Client: The target is a gene transfer agent family protein from Aurantimonadaceae.

Target sequence: MNPVRQFFGDAERDFALSETLVVEIERKAGVGIGSFWKRLMSGDYFLADPFEVVRLALVGGGTDPQEAKALVETYARPRPVQETVLLALEILGTFLVGVDSEEAGA

Starting antibody Fv, with heavy (HC) and light (LC) chains each numbered sequentially: VH: QVQLQESGAELVRPGASVKLSCKASGYTFTNAYMNWVKQRPGQGLEWIGNIDPADGETNYNQKFKDKATLTVDKSSNTAYIQLSSPTSEDSAVYYCTRDSYYLIYWGQGTTLTVSA VL: DIQLTQSPALMSASPGEKVTMTCSASSSALMFYWYQQKPRSSPKPWIYLITRLYSGVPARFSGSGSGTSYSLTISSMEAEDAATYYCQQQQSYPYTFGGGTKLELK

The two are predicted to dock like this:
Amino acid sequence: MNPVRQFFGDAERDFALSETLVVEIERKAGVGIGSFWKRLMSGDYFLADPFEVVRLALVGGGTDPQEAKALVETYARPRPVQETVLLALEILGTFLVGVDSEEAGA
Amino acid sequence: QVQLQESGAELVRPGASVKLSCKASGYTFTNAYMNWVKQRPGQGLEWIGNIDPADGETNYNQKFKDKATLTVDKSSNTAYIQLSSPTSEDSAVYYCTRDSYYLIYWGQGTTLTVSA
Amino acid sequence: DIQLTQSPALMSASPGEKVTMTCSASSSALMFYWYQQKPRSSPKPWIYLITRLYSGVPARFSGSGSGTSYSLTISSMEAEDAATYYCQQQQSYPYTFGGGTKLELK
């Protein structure tokens, strides 16, 4: 899987999901990943939704779980939530839809 | 590599129905919606509607629902737009576009001229 | 329907000038895009998800938006940037475009 790589907080970071991480998103959100993705796209998300995607994707990209939590608390939560929603939508697209940076930029 | 090849330029008389085509390649045709967009000089871009090739379900811009009919032929990976009773108002470039989430591809456009 | 109003309809800029054009929406959209179109060519996808550049788009371009106000900015005008720019929303049917901003080289 090609990770999303972008500047986050103080450094370039990798964001990646795996099947196991997606199952964890579902467990925490209480809905299937398809419904979760739709509520993000429609703007009907719960406040926790974008932050959990980003946190778990940091873990999937190689960030230690405690550091991932700290990064989200420090650099995402104080910012307008839309910034985190847009990042979450890009992360989900790379795993769930098969969108990759090569096709997007072709 | 995704490619959308549209049919060639058309010159038609008013009232003569016309059908434009868009042949898709480089992806699984039934996995993405096909959209049609109209562009007249000085009028910008207008979304006509789209079709899900998997089941033929359509969504139309209300402005075009009595003008345009969208269909697909899954066996040839081709989408069609049929324009009923063309008038000079229908003279434009017609684009097909495929979108899969934020991955958007455009055909080269077909120029339709409806002679006065 | 989400109506998009672009302004200005026409503008010019000299090489090196900063260019900003706006798109105002009647309600907010996350699935929000910009296109660049030159004469006798189809529109080219330019910016997706409000802020993200498609691959191959020069880094001098940026997108922003909050609430219902969206902007495309060129940090330093280049001759090749002369084109018409359209915003689009795919948040809800019918999908809609702005009326376009024609950018000319002064």

Consultant: All structures and outcomes here come from computation, not from experiment.

Client: The first step is HC Tyr101→Ser. This CDR-H3 tyrosine lies against target Trp37, Leu89, Gly93 and Val99, and hydrogen-bonds to Trp37 and the Leu89 backbone. Does the variant show enhanced predicted affinity over the starting design?

Consultant: No, greatly diminished. No reliable binding pose emerges. Serine is probably too small to cover this largely hydrophobic patch, and the starting design remains the current lead.

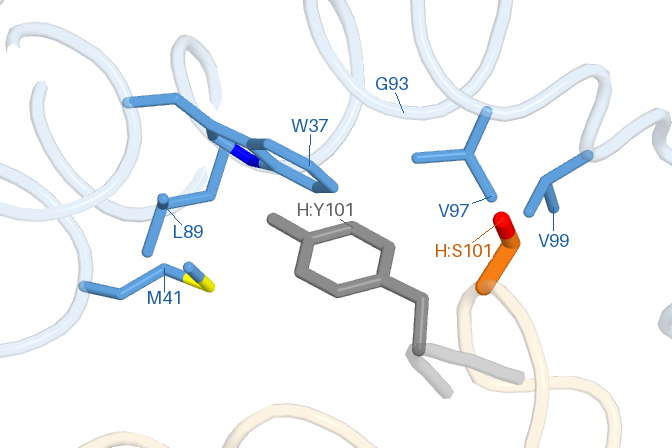
HC Tyr101→Ser laid onto the earlier pose, with the old side chain gray, the new one orange, and target residues including Trp37, Leu89 and Gly93 blue. Only one of the repeated predictions is pictured each time, with dashes for its possible hydrogen bonds; only those that persist from model to model count as bonds in the text.

Client: HC Tyr102 rests against target Glu90 and Val99. Is predicted binding better after HC Tyr102→His, or not?

Consultant: Not. It's far worse, and the antibody's placement becomes uncertain. Histidine keeps a ring, but a smaller, more polar one that may fill the space poorly.

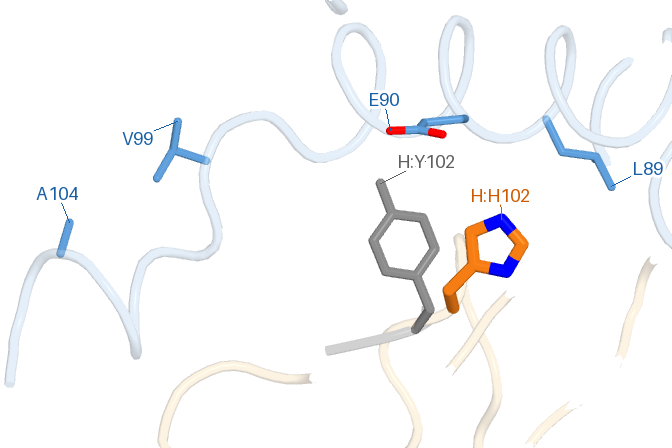
HC Tyr102→His beside target Leu89, Glu90 and Val99.

Client: LC Ile50, in CDR-L2, touches target Leu86. How would you characterise the impact of LC Ile50→Leu on the bound state?

Consultant: The modelled bound state is strongly destabilised. Leucine still touches Leu86, so the contacts don't explain the loss. Isoleucine's branching near the backbone may matter to the local fit.

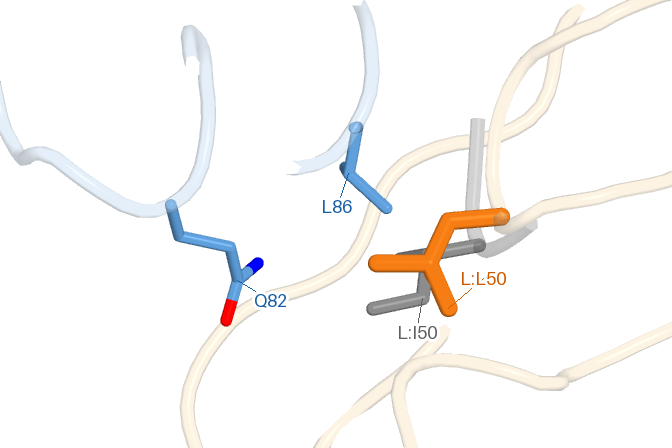
LC Ile50→Leu with target Gln82 and Leu86.

Client: The next step combines HC Tyr101→Arg, HC Tyr102→Gln and LC Ser55→Asp. The tyrosines cover the target around Trp37 and Glu90, while the serine grazes target Ala104 and Gly105. Is binding preserved, improved, or reduced?

Consultant: Sharply reduced, in the prediction, with no dependable pose. Trading two rings for flexible polar chains plausibly costs packing, though no one substitution can be blamed.

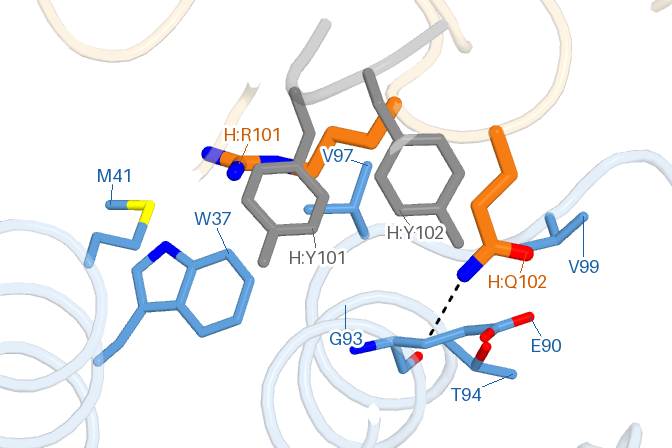
HC Tyr101→Arg and HC Tyr102→Gln near target Trp37, Glu90 and Gly93.

Client: Now take HC Asp99→Thr, HC Tyr101→Leu and LC Gln91→Asn. The aspartate has no consistent target contact, the tyrosine meets the target's Trp37 patch, and the glutamine hydrogen-bonds to the backbone of target Met41. Describe how this variant binds compared with the current lead.

Consultant: It is predicted to bind much more weakly, and its contacts are unresolved. Leucine lacks a flat aromatic face, and the shorter asparagine may not reach Met41, but these effects can't be separated.

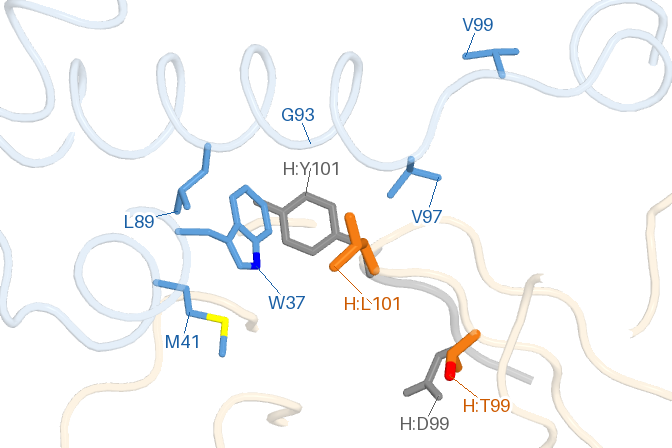
HC Tyr101→Leu and HC Asp99→Thr with target Trp37, Met41 and Leu89.

Client: LC Ile50→Phe returns to the isoleucine against target Leu86. Does this variant show enhanced affinity over the current lead?

Consultant: No, the computed affinity is greatly diminished. No convincing complex forms in the model, perhaps because the rigid ring is too bulky beside Leu86.

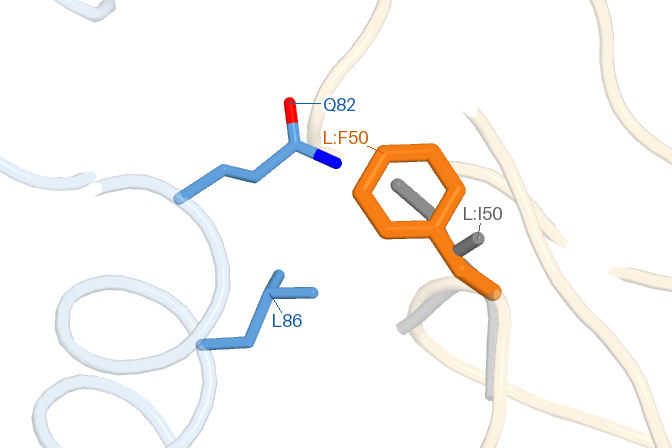
LC Ile50→Phe overlaid on the earlier pose, with target Gln82 and Leu86.

Client: Consider HC Tyr101→Val, HC Tyr102→Phe and HC Tyr105→Phe. The first two tyrosines meet target Trp37 and Glu90 respectively, and the third only brushes target Glu103. Is binding better, or not?

Consultant: Not. It's expected to be far worse, with no trustworthy pose. I suspect the lost ring at HC 101, given the serine result, but neither phenylalanine can be judged from this combination.

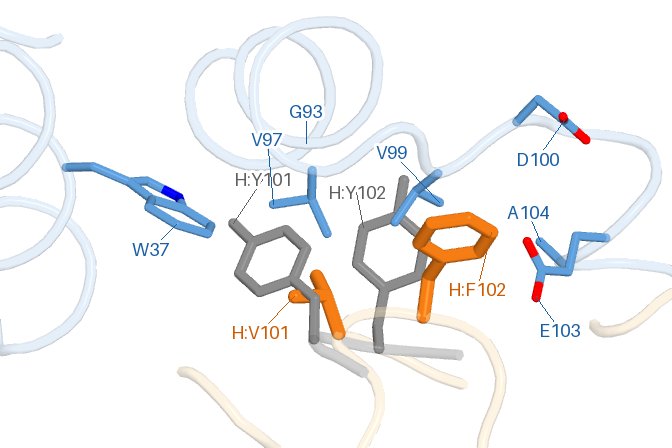
HC Tyr101→Val and HC Tyr102→Phe overlaid on the earlier pose, near target Trp37, Gly93 and Val99.

Client: HC Tyr101→Leu and HC Tyr102→Phe alter the same two interface rings, now alongside LC Ala29→Val, whose alanine makes no regular target contact. What is the impact on the bound state?

Consultant: It is heavily destabilised in the model, leaving the new contacts unknown. Hydrophobicity alone may be insufficient at HC 101, although the accompanying substitutions cloud that inference.

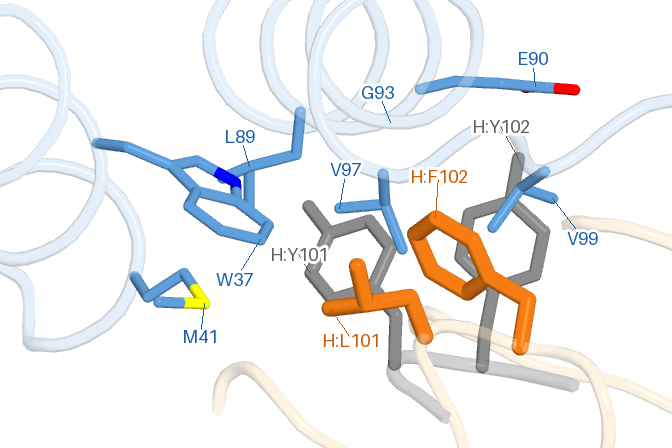
HC Tyr101→Leu and HC Tyr102→Phe superimposed on the earlier pose, with target Trp37, Leu89 and Glu90.

Client: Next come HC Tyr101→Phe, HC Leu103→Ile and HC Tyr105→Asp. The first tyrosine hydrogen-bonds to target Trp37 and Leu89, the leucine touches target Val99 and Ala104, and the other tyrosine skims target Glu103. Is binding preserved, improved, or reduced?

Consultant: Predicted binding is greatly reduced, without a clear pose. The missing hydroxyl, the altered branching or a new negative charge near the target's acidic tail could each contribute.

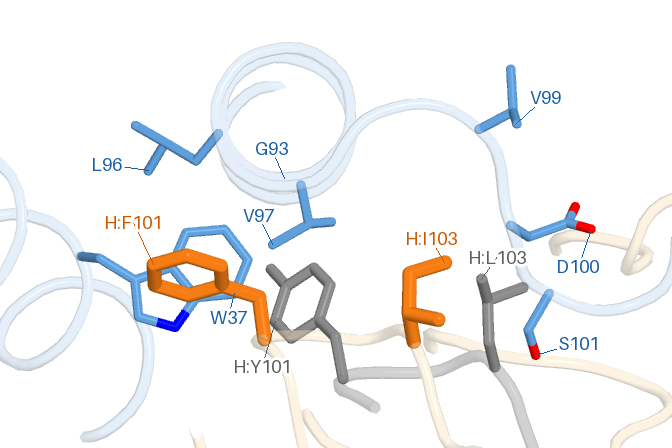
HC Tyr101→Phe and HC Leu103→Ile among target Trp37, Val97 and Val99.

Client: LC Ile50→Gln makes the neighbour of target Leu86 polar. How does this variant bind compared with the current lead?

Consultant: Much more weakly, by prediction, and it can't be placed reliably. An amide is probably a poor partner for Leu86. With leucine and phenylalanine also losing, the position seems sensitive to shape as well.

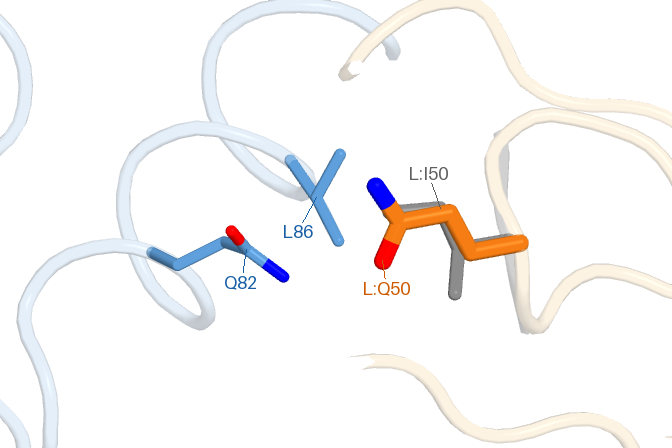
LC Ile50→Gln laid onto the earlier pose beside target Gln82 and Leu86.

Client: Another step joins HC Ser100→Asn, HC Tyr105→Asp and LC Leu30→Ala. The serine grazes target Val97 and Val99, the tyrosine grazes target Glu103, and the leucine nestles against target Gln82, Leu86 and Leu89. Is affinity enhanced?

Consultant: No, predicted affinity is severely diminished, and the pose is uncertain. Shortening the leucine likely removes useful hydrophobic contact with the target helix, but the HC substitutions may also hurt.

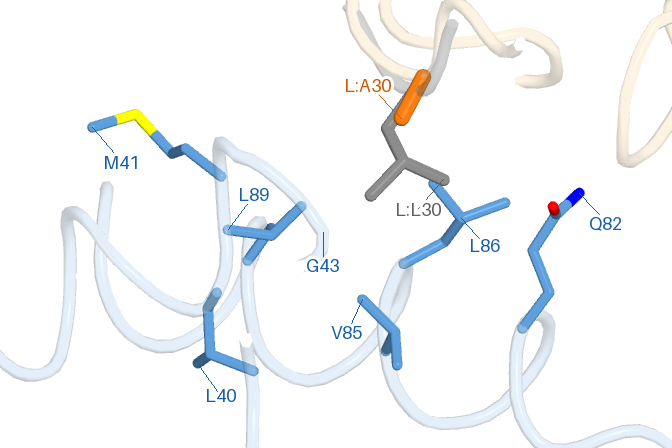
LC Leu30→Ala overlaid on the earlier pose, with target Gln82, Leu86 and Leu89.

Client: LC Ser55 makes only glancing contact with target Ala104 and Gly105. Is binding better after LC Ser55→His, or not?

Consultant: Not. It's predicted to be worse. Histidine lightly touches target Glu102, Ala104 and Ala106, while HC Tyr101 loses its hydrogen bond to target Trp37. The larger side chain may disturb the fit without gaining a firm contact.

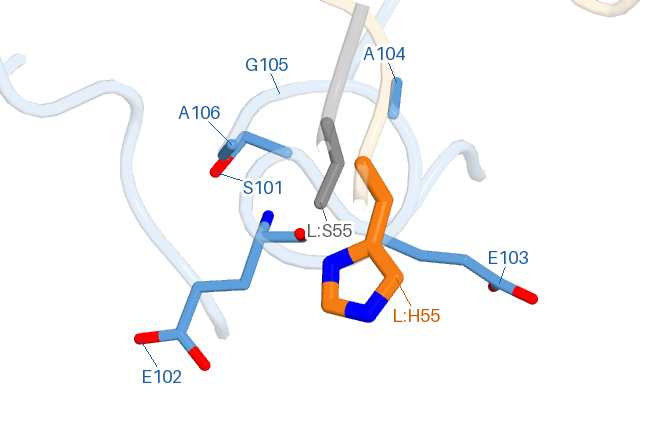
LC Ser55→His near target Glu102, Ala104 and Ala106.

Client: HC Leu103 leans on target Val99 and Ala104. How would you characterise the impact of HC Leu103→Ser on the bound state?

Consultant: The computed bound state is greatly destabilised, with no well-defined arrangement. A small polar side chain presumably can't replace leucine against these nonpolar partners.

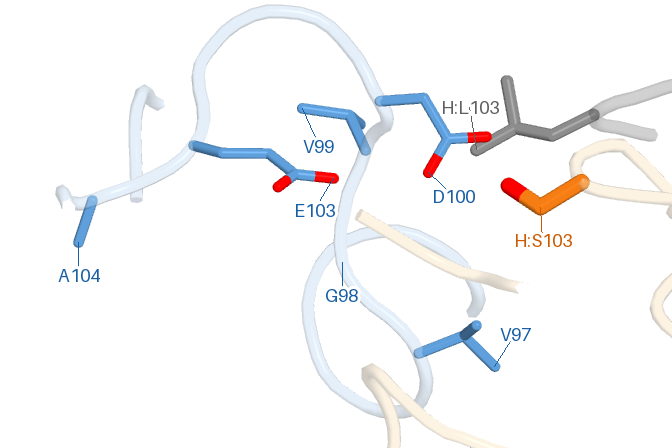
HC Leu103→Ser with target Val97, Val99 and Ala104.

Client: Take HC Gly26→Lys, HC Ser100→Arg and HC Leu103→Val. The glycine has no lasting target contact, the serine brushes target Val97 and Val99, and the leucine meets target Val99 and Ala104. Is binding preserved, improved, or reduced?

Consultant: Improved, according to the prediction, so all three carry forward in the current lead. HC Arg100 lies against target Asp100, HC Val103 touches target Ala106, and HC Lys26 finds no regular partner. HC Tyr102 gains a hydrogen bond to target Thr94.

Charge complementarity with the acidic tail may help, with valine keeping HC 103 nonpolar, but no substitution is isolated. HC Tyr101 loses its hydrogen bond to target Trp37 and its packing against Leu89, so neither appears indispensable.

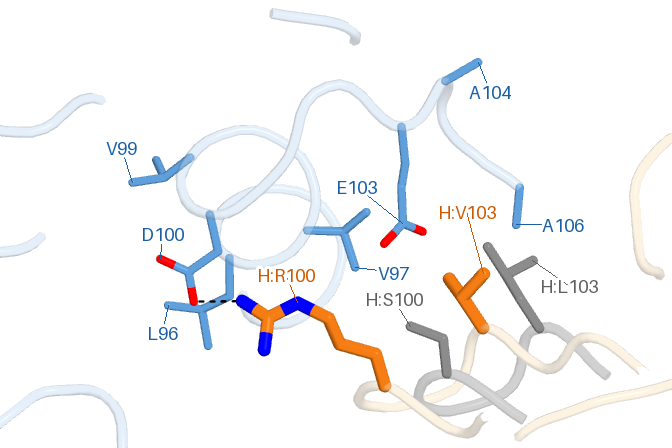
HC Ser100→Arg and HC Leu103→Val near target Val97, Asp100 and Ala106.

Client: HC Tyr102 now sits against target Glu90 and Gly93, hydrogen-bonding to the Glu90 and Thr94 backbones and the Thr94 side chain. Describe how the HC Tyr102→Phe variant binds compared with the current lead.

Consultant: It is predicted to bind more tightly, and becomes the current lead. Phenylalanine gives up those hydrogen bonds, keeps the Glu90 and Gly93 contacts and reaches target Trp37. Burying a hydroxyl means stripping away its water, so the bonds may have offered little net gain, and a nonpolar ring may settle better. The earlier losing combinations containing this substitution probably suffer from their other changes, though their background differs too.

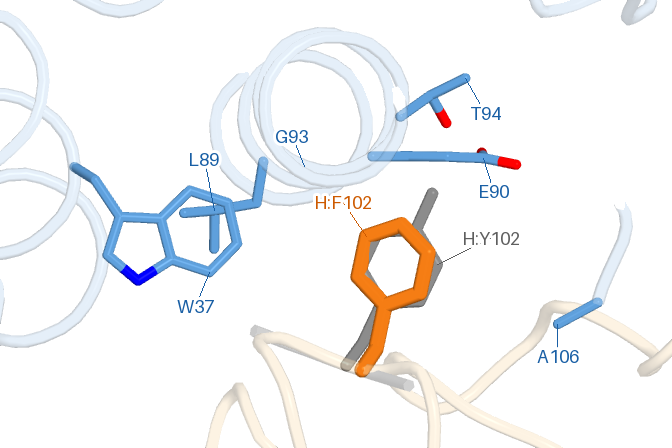
HC Tyr102→Phe among target Trp37, Glu90, Gly93 and Thr94.

Client: HC Thr28, in CDR-H1, just reaches target Glu102. Does HC Thr28→Ala show enhanced affinity over the current lead?

Consultant: No, predicted affinity is comparable. Alanine has no persistent target contact, suggesting that the threonine's light touch contributes little. The current lead keeps threonine.

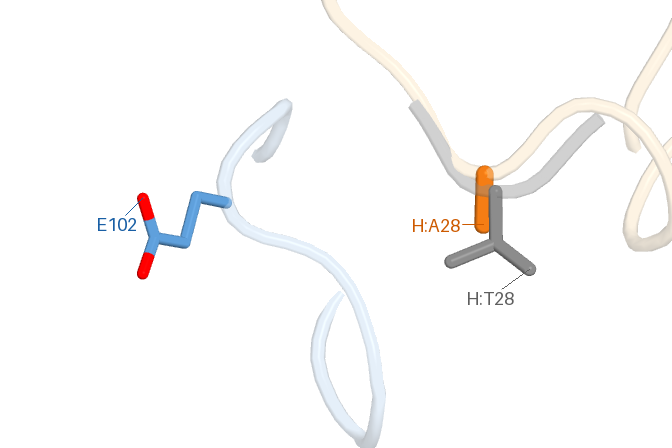
HC Thr28→Ala with target Glu102.

Client: The framework residue LC Tyr48 rests against target Glu90 and hydrogen-bonds to it. Is binding better after LC Tyr48→Arg, or not?

Consultant: Not. It's far worse in the model, so tyrosine stays. Arginine forms a salt bridge with Glu90, but the antibody shifts. HC Tyr101 trades target Leu96 for Met41, HC Phe102 trades target Glu90 and Gly93 for Leu89, and HC Val103 picks up target Glu103. The new charge pair apparently can't compensate for the rearranged packing.

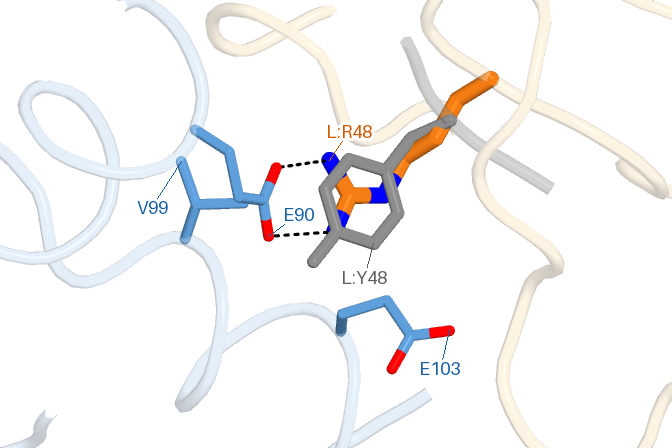
LC Tyr48→Arg with target Glu90, Val99 and Glu103.

Client: Which design is best overall?

Consultant: The one carrying HC Gly26→Lys, HC Ser100→Arg, HC Tyr102→Phe and HC Leu103→Val, with the LC unchanged. It is predicted to bind far better than the start, with a confidently modelled interface.

Its sequence is: VH: QVQLQESGAELVRPGASVKLSCKASKYTFTNAYMNWVKQRPGQGLEWIGNIDPADGETNYNQKFKDKATLTVDKSSNTAYIQLSSPTSEDSAVYYCTRDRYFVIYWGQGTTLTVSA VL: DIQLTQSPALMSASPGEKVTMTCSASSSALMFYWYQQKPRSSPKPWIYLITRLYSGVPARFSGSGSGTSYSLTISSMEAEDAATYYCQQQQSYPYTFGGGTKLELK

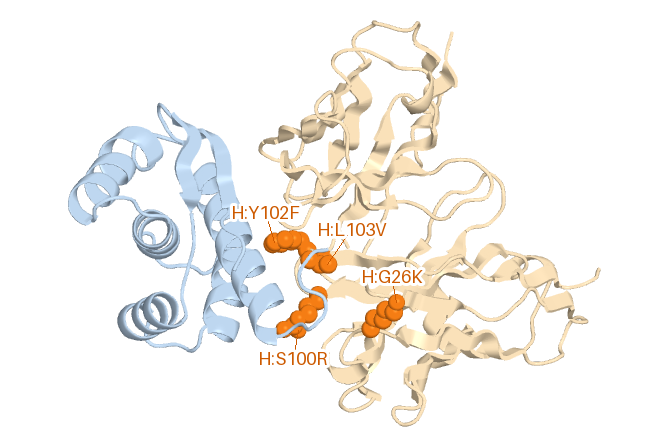
The whole final complex, with the target pale blue, the binder pale orange and the side chains that differ from the start as orange spheres.

Client: What does this target want from a binder?

Consultant: The predictions favour two aromatic rings around target Trp37: HC Tyr101, which also meets Leu96 and Val97, and HC Phe102, which also meets Glu90 and Gly93. They favour a nonpolar residue at HC 103, where valine ends up against target Val97. Positive charge appears to suit the acidic tail, with HC Arg98 and Arg100 forming salt bridges to target Glu103 and Asp100 respectively.

In the favoured design, hydrophobic LC Leu30, Leu49 and Ile50 surround target Leu86, and LC Met31 covers target Trp37 and Met41. LC Tyr48 and Arg52 hold target Glu90 through a hydrogen bond and a salt bridge, while LC Gln91 hydrogen-bonds to the target's Met41 backbone.

The predictions argue against replacing HC Tyr101, though only serine is tried alone, and against even a conservative change to LC Ile50. They also disfavour histidine at HC 102 or LC 55, serine at HC 103, and trading the ring of LC Tyr48 for a salt bridge.